Designing an antibody Fv against ZapA

Target, the Streptomyces cell division protein ZapA (possibly one domain of it): MTEQPKPQTDTGTDPRPIDVAQVDEDSDWALQIRFNVPDRPEIDDRLLRLTGALNLLVREGLAENNPEARALYRAAYVLLGHQGVERTDAQAYEHVRALARVARTFAALYRRR

Starting heavy and light variable domains: VH: DVQLKQSGPGLVQPSQSLSITCTVSGFSLTRYQVHWVRQSPGKGLEWLGVIDTNGNTAYNAAFISRLTISKDNSKSQVFFKMNSLQANDTGIYYCGRSYLDSPMDYWGQGTSVTVSS VL: DIQMTQTTSSLSASLGDRVTISCRASQDVQYVLNWYQQKPDGTVKLLIYYADLLESGVPSRFSGSGSGTDYSLTISNLEQEDIATYFCQQNKNYPWTFGGGTKLEIK

The target site comprises helical residues Ser27, Asp28, Leu31, Arg70 to Leu72, Arg74, Ala75, Arg97, Arg101, Val102, Arg104, Thr105 and Arg112, with loop residues Gln32, Ile33, Phe35, Glu68 and Ala69. Numbering runs sequentially along each chain, without an antibody scheme, and binder residues are marked heavy or light. Every structure and every effect on binding described here comes from computation, not experiment.

Round 1. Problem: How does heavy N54D + light K92A compare with the starting design? Solution: The pair is predicted to destabilize the complex greatly, so the start remains the running best. Heavy Asn54 in CDR-H2 has no consistent contact, while light Lys92 in CDR-L3 hydrogen-bonds to target Arg101 through its backbone. The variant cannot be placed reliably. Alanine retains that backbone, so the contacts leave the loss unexplained.

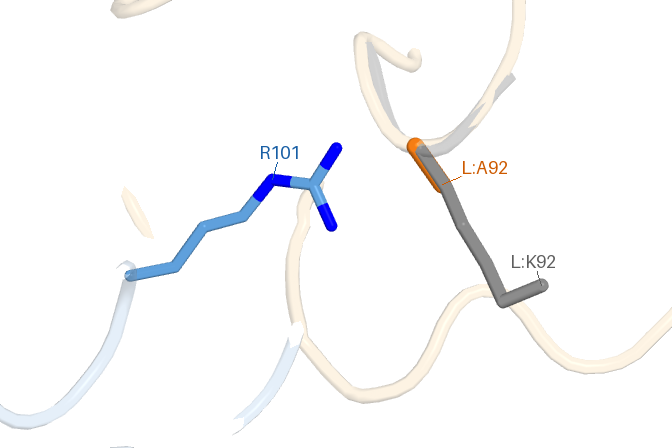
Light K92A is shown near target Arg101, with the old side chain gray, the new one orange and target residues blue. Only one of the repeated predictions is pictured each time, with dashes for its possible hydrogen bonds; some don't hold up in repeat predictions, and the text doesn't count them.

Round 2. Problem: What follows from heavy T53I + T57M? Solution: These CDR-H2 replacements are predicted to stabilize the complex and become part of the running best. Heavy position 53 makes no lasting target contact as threonine or isoleucine, and heavy position 57 only grazes target Ile33 and Phe35 before and after. Both become more hydrophobic, but the contacts do not account for the gain.

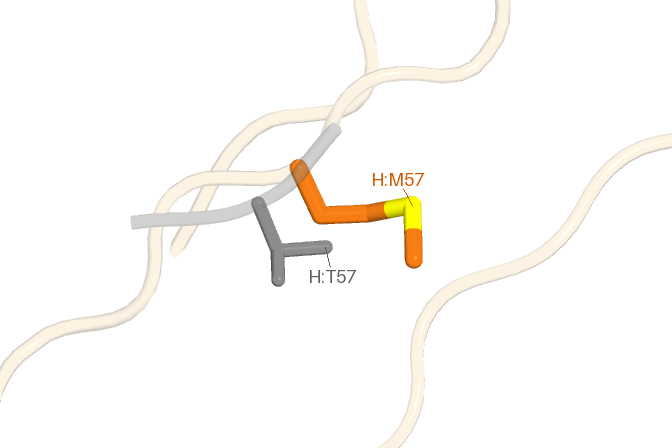
Heavy T57M is shown, with no target residue close enough to draw.

Round 3. Problem: How does heavy D101E + light L53N fare? Solution: A large predicted destabilization leaves the running best unchanged. Heavy Asp101 in CDR-H3 rests against target Leu31 and forms salt bridges with Arg101 and Arg104, while light Leu53 in CDR-L2 touches target Ala69. No dependable binding arrangement emerges for the variant. Glutamate keeps the charge but reaches farther, and asparagine makes a hydrophobic contact polar, so either could be responsible.

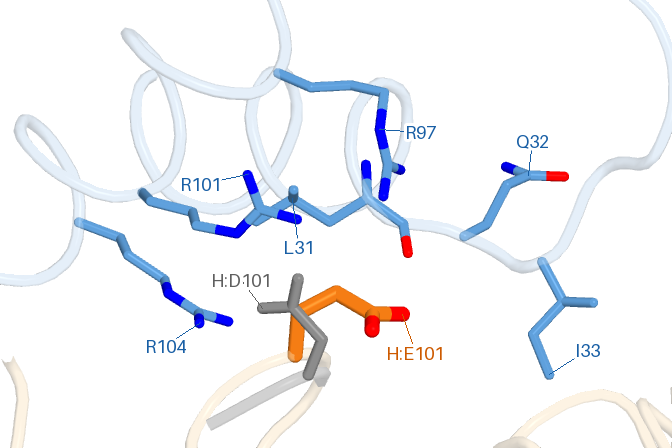
Heavy D101E is shown among target Leu31, Arg97, Arg101 and Arg104.

Round 4. Problem: What does light D52Y do? Solution: It is predicted to destabilize the complex severely and is discarded. Light Asp52 in CDR-L2 lies against target Ala71 and hydrogen-bonds to its backbone. With tyrosine, the antibody's position becomes uncertain. This lone replacement suggests that a short hydrogen-bond acceptor suits the spot better than a bulky side chain.

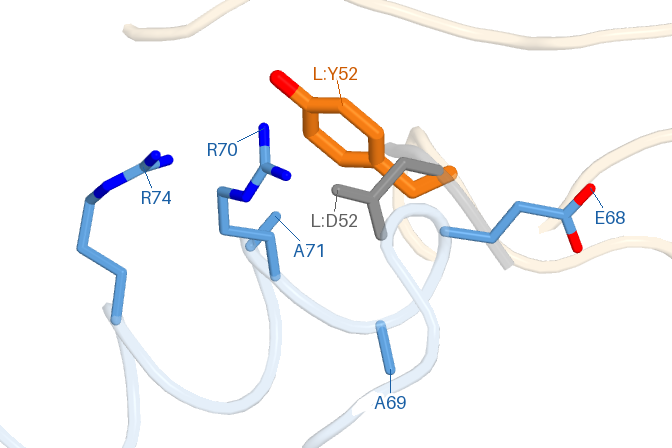
Light D52Y is shown beside target Glu68, Arg70 and Ala71.

Round 5. Problem: What is the effect of heavy D101E + light Y50F? Solution: The complex is predicted to be far less stable, and the running best stands. Heavy Asp101 pairs with target Arg101 and Arg104, and light Tyr50 in CDR-L2 covers target Ala71, Leu72 and Ala75. Though both replacements are conservative, the variant finds no convincing placement. Sharing heavy D101E with round 3 casts suspicion on the longer acid, but the missing tyrosine hydroxyl may also matter.

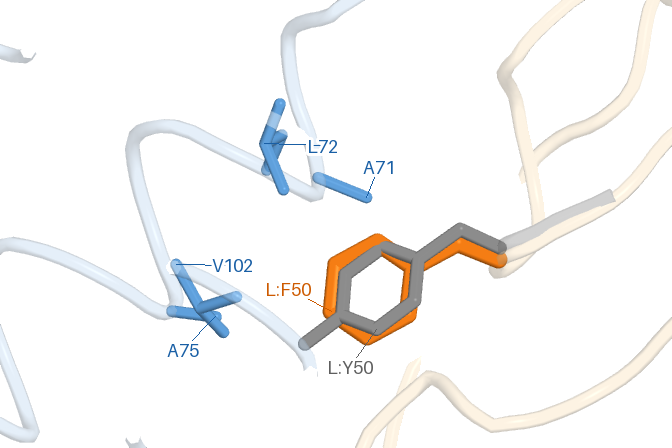
Light Y50F is shown with target Ala71, Leu72, Ala75 and Val102.

Round 6. Problem: Where does heavy Q33F + S102D lead? Solution: Together they are predicted to stabilize the complex, giving a new running best. Heavy Gln33 in CDR-H1 has no regular contact, whereas phenylalanine brushes target Leu31 and Ile33. In CDR-H3, the hydrogen bond from heavy Ser102 to target Arg104 becomes a salt bridge with aspartate. Charge pairing and a little hydrophobic contact are both plausible contributors, and their shares cannot be separated.

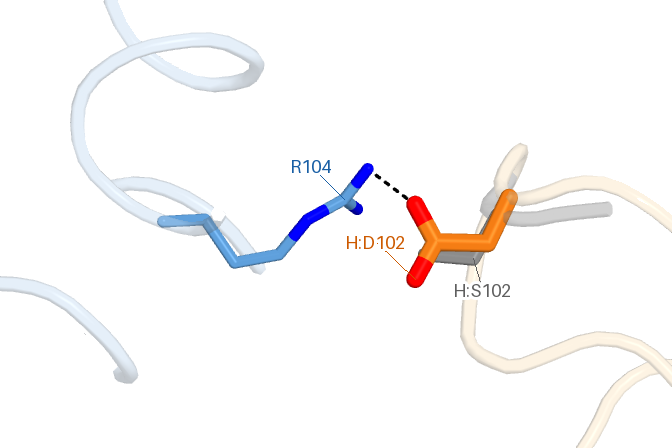
Heavy S102D is shown next to target Arg104.

Round 7. Problem: How does heavy D101Y + light Y50L compare? Solution: The prediction is a sharp destabilization, so neither is kept. Heavy Asp101 bridges target Arg101 and Arg104, while light Tyr50 now spans target Ala71, Leu72, Ala75, Arg101 and Val102. The variant has no trustworthy position. Losing the acid's charge, the broad aromatic surface or both could explain this.

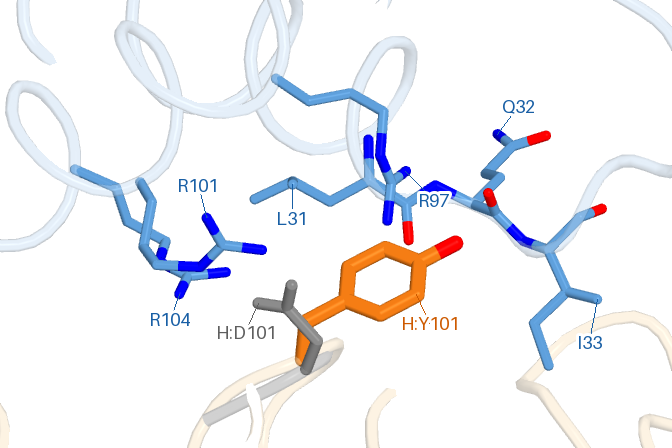
Heavy D101Y is shown near target Arg97, Arg101 and Arg104.

Round 8. Problem: What happens with heavy L100Y + light D52R? Solution: This combination is predicted to destabilize the complex strongly and is dropped. Heavy Leu100 in CDR-H3 nestles against target Asp28, Leu31 and Arg104, and light Asp52 bonds to the target Ala71 backbone. No clear arrangement survives the change. Arginine, like tyrosine in round 4, is much larger than aspartate and lacks its carboxylate, although the ring at heavy position 100 might also crowd the target.

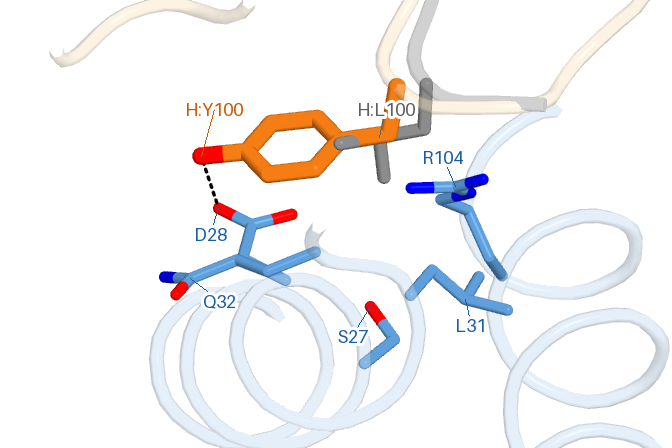
Heavy L100Y is shown with target Asp28, Leu31 and Arg104.

Round 9. Problem: What comes of light Y94G? Solution: Glycine here is predicted to destabilize the complex, so tyrosine stays. Light Tyr94 in CDR-L3 only skims target Ile33, and glycine makes no persistent contact. So faint a contact hardly explains the loss. The ring may also support neighboring loops, or glycine may make CDR-L3 too flexible.

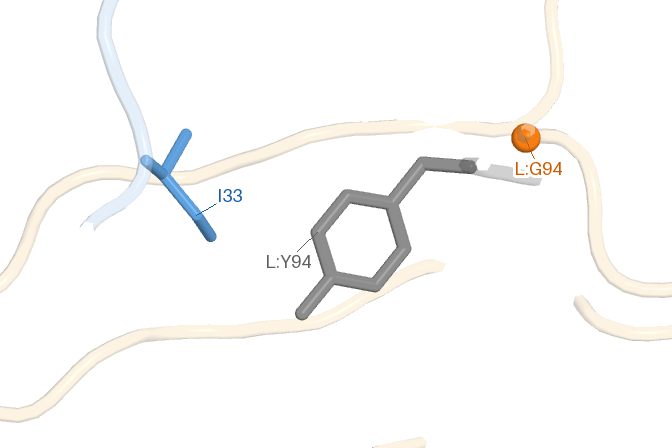
Light Y94G is shown near target Ile33.

Round 10. Problem: How does heavy D101F + light L53R perform? Solution: It is predicted to destabilize the complex greatly, and the running best holds. Heavy Asp101's salt bridges to target Arg101 and Arg104 disappear, as does light Leu53's contact with target Ala69. The antibody is modelled elsewhere: heavy Phe101 meets target Thr51, Asn55, Leu80 and Gln83, with a backbone hydrogen bond to Asn55, while light Arg53 touches target Pro15 and bonds to the Arg16 backbone. These contacts apparently cannot make up for the original site.

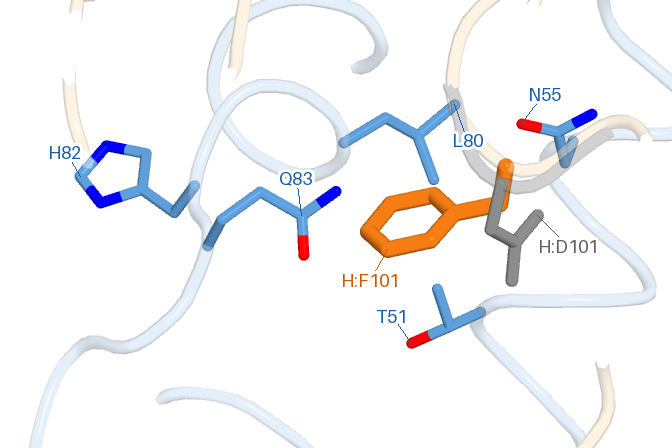
Heavy D101F is shown with target Thr51, Asn55, Leu80 and Gln83.

Round 11. Problem: What is the result of heavy D52F + light L54E? Solution: Predicted stability falls steeply, and both are set aside. Heavy Asp52 in CDR-H2 sits against target Ile33, and light Leu54 in CDR-L2 just reaches target Glu68. The variant's placement is unresolved. Phenylalanine may be too large despite its hydrophobic neighbor, or the new glutamate may repel target Glu68.

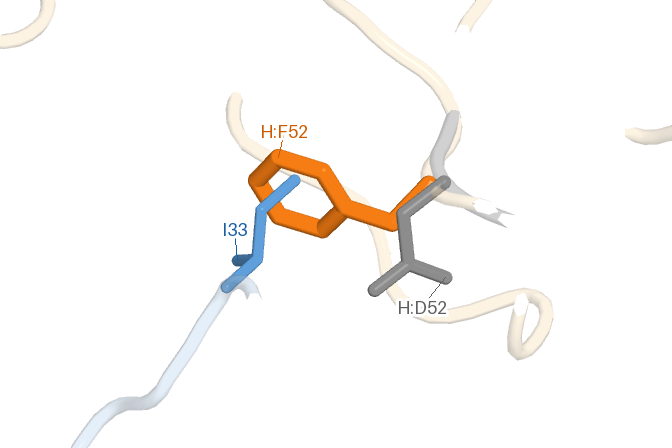
Heavy D52F is shown beside target Ile33.

Round 12. Problem: What does heavy N56Y + D101V bring? Solution: The pair is predicted to destabilize the complex and is not carried forward. Heavy Asn56 in CDR-H2 lightly touches target Ile33, and heavy Asp101 pairs with target Arg101 and Arg104. The variant sits differently, with heavy Tyr56 on target Lys6 and Pro7, and heavy Val101 contacting target Asn55 and Arg59 through packing and backbone hydrogen bonds. As in round 10, losing the aspartate accompanies relocation, suggesting that it helps anchor the antibody.

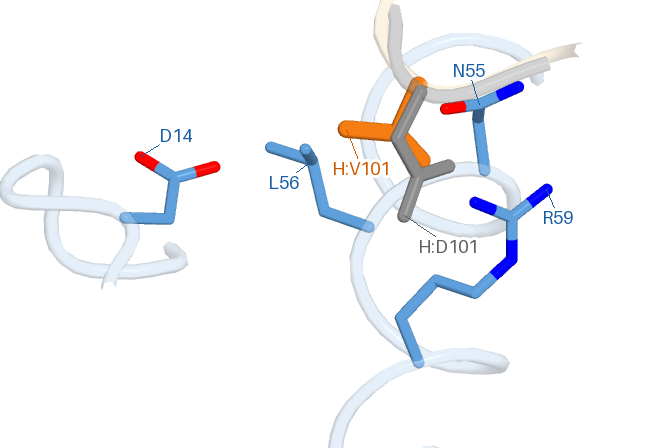
Heavy D101V is shown with target Asn55 and Arg59.

Round 13. Problem: How does heavy Y99E fare? Solution: This replacement is predicted to stabilize the complex and joins the running best. Heavy Tyr99 in CDR-H3 hydrogen-bonds to target Asp28 and leans on Arg104, whereas glutamate forms a salt bridge with Arg104. Heavy Asp101 gives up its own bridge to that arginine, and heavy Asn56 settles against target Ile33. The gain probably reflects a better distribution of acids among the target's arginines.

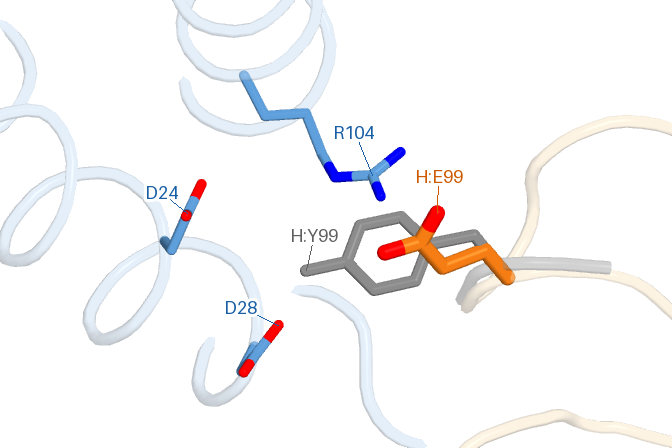
Heavy Y99E is shown with target Asp24, Asp28 and Arg104.

Round 14. Problem: What follows from heavy L100Y + D101W? Solution: A major destabilization is predicted, leaving the running best intact. Heavy Leu100 fits against target Asp28, Leu31 and Arg104, while heavy Asp101 now bridges target Arg97 and Arg101. The variant cannot be positioned with confidence. Adjacent large rings may overfill this part of the interface, and tryptophan cannot supply the lost charge.

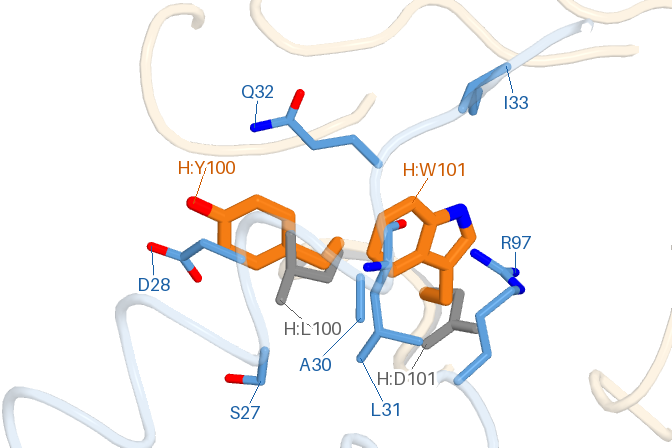
Heavy L100Y + D101W is shown near target Asp28, Leu31, Ile33 and Arg97.

Round 15. Problem: What is the effect of heavy A58W? Solution: Tryptophan is predicted to destabilize the complex, so alanine is retained. Heavy Ala58 in CDR-H2 contacts target Ile33. Tryptophan reaches both Ile33 and Phe35, but heavy Asn56 loses its packing against Ile33. The larger ring may disturb the surrounding fit more than its extra reach repays.

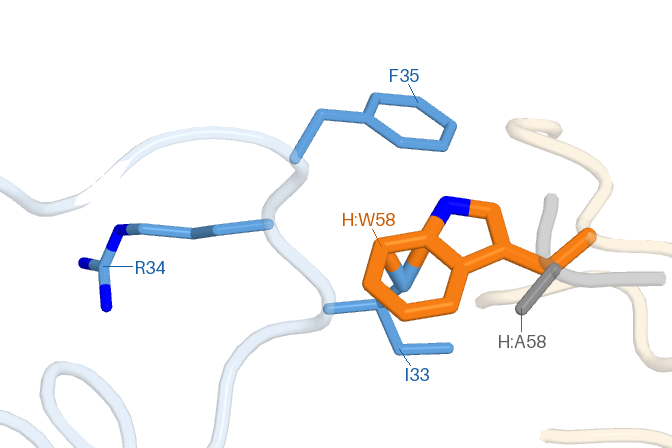
Heavy A58W is shown with target Ile33, Arg34 and Phe35.

The best design overall comes from round 13 and carries heavy Q33F + T53I + T57M + Y99E + S102D, with the light chain unchanged. Its interface is confidently modelled, and it is predicted to form a far more stable complex than the start.

Final sequences: VH: DVQLKQSGPGLVQPSQSLSITCTVSGFSLTRYFVHWVRQSPGKGLEWLGVIDINGNMAYNAAFISRLTISKDNSKSQVFFKMNSLQANDTGIYYCGRSELDDPMDYWGQGTSVTVSS VL: DIQMTQTTSSLSASLGDRVTISCRASQDVQYVLNWYQQKPDGTVKLLIYYADLLESGVPSRFSGSGSGTDYSLTISNLEQEDIATYFCQQNKNYPWTFGGGTKLEIK

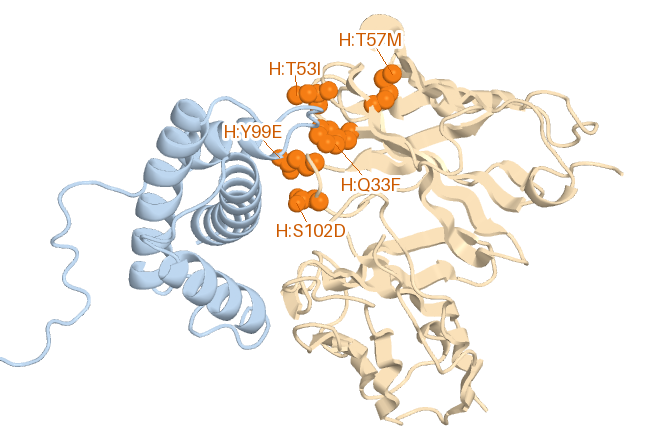
The whole final complex is shown with the target pale blue, the binder pale orange and side chains that differ from the start as orange spheres.

Against this target, the predictions favor an acidic CDR-H3 facing the arginines. Heavy Glu99 and Asp102 pair with target Arg104, heavy Asp101 pairs with target Arg97 and Arg101, and heavy Leu100 supplies aliphatic packing against target Asp28, Leu31 and Arg104. Every variant replacing heavy Asp101 fares worse, even with glutamate, though each also carries another replacement.

Around target Ile33, the favored arrangement is the ring of heavy Phe33 alongside compact heavy Asp52, Asn56 and Ala58. Aromatic light Tyr31 and Tyr50 cover target Ala71 and Ala75, light Val32 meets target Arg101, and light Leu53 meets target Ala69. Short, acidic light Asp52 bonds to the backbone of target Arg70 and Ala71.

The clearest things to avoid are bulk at light position 52 or heavy position 58, and glycine in place of light Tyr94. Paired replacements also argue, less directly, against larger rings at heavy positions 52 and 100, and against changing light Tyr50 or Leu53.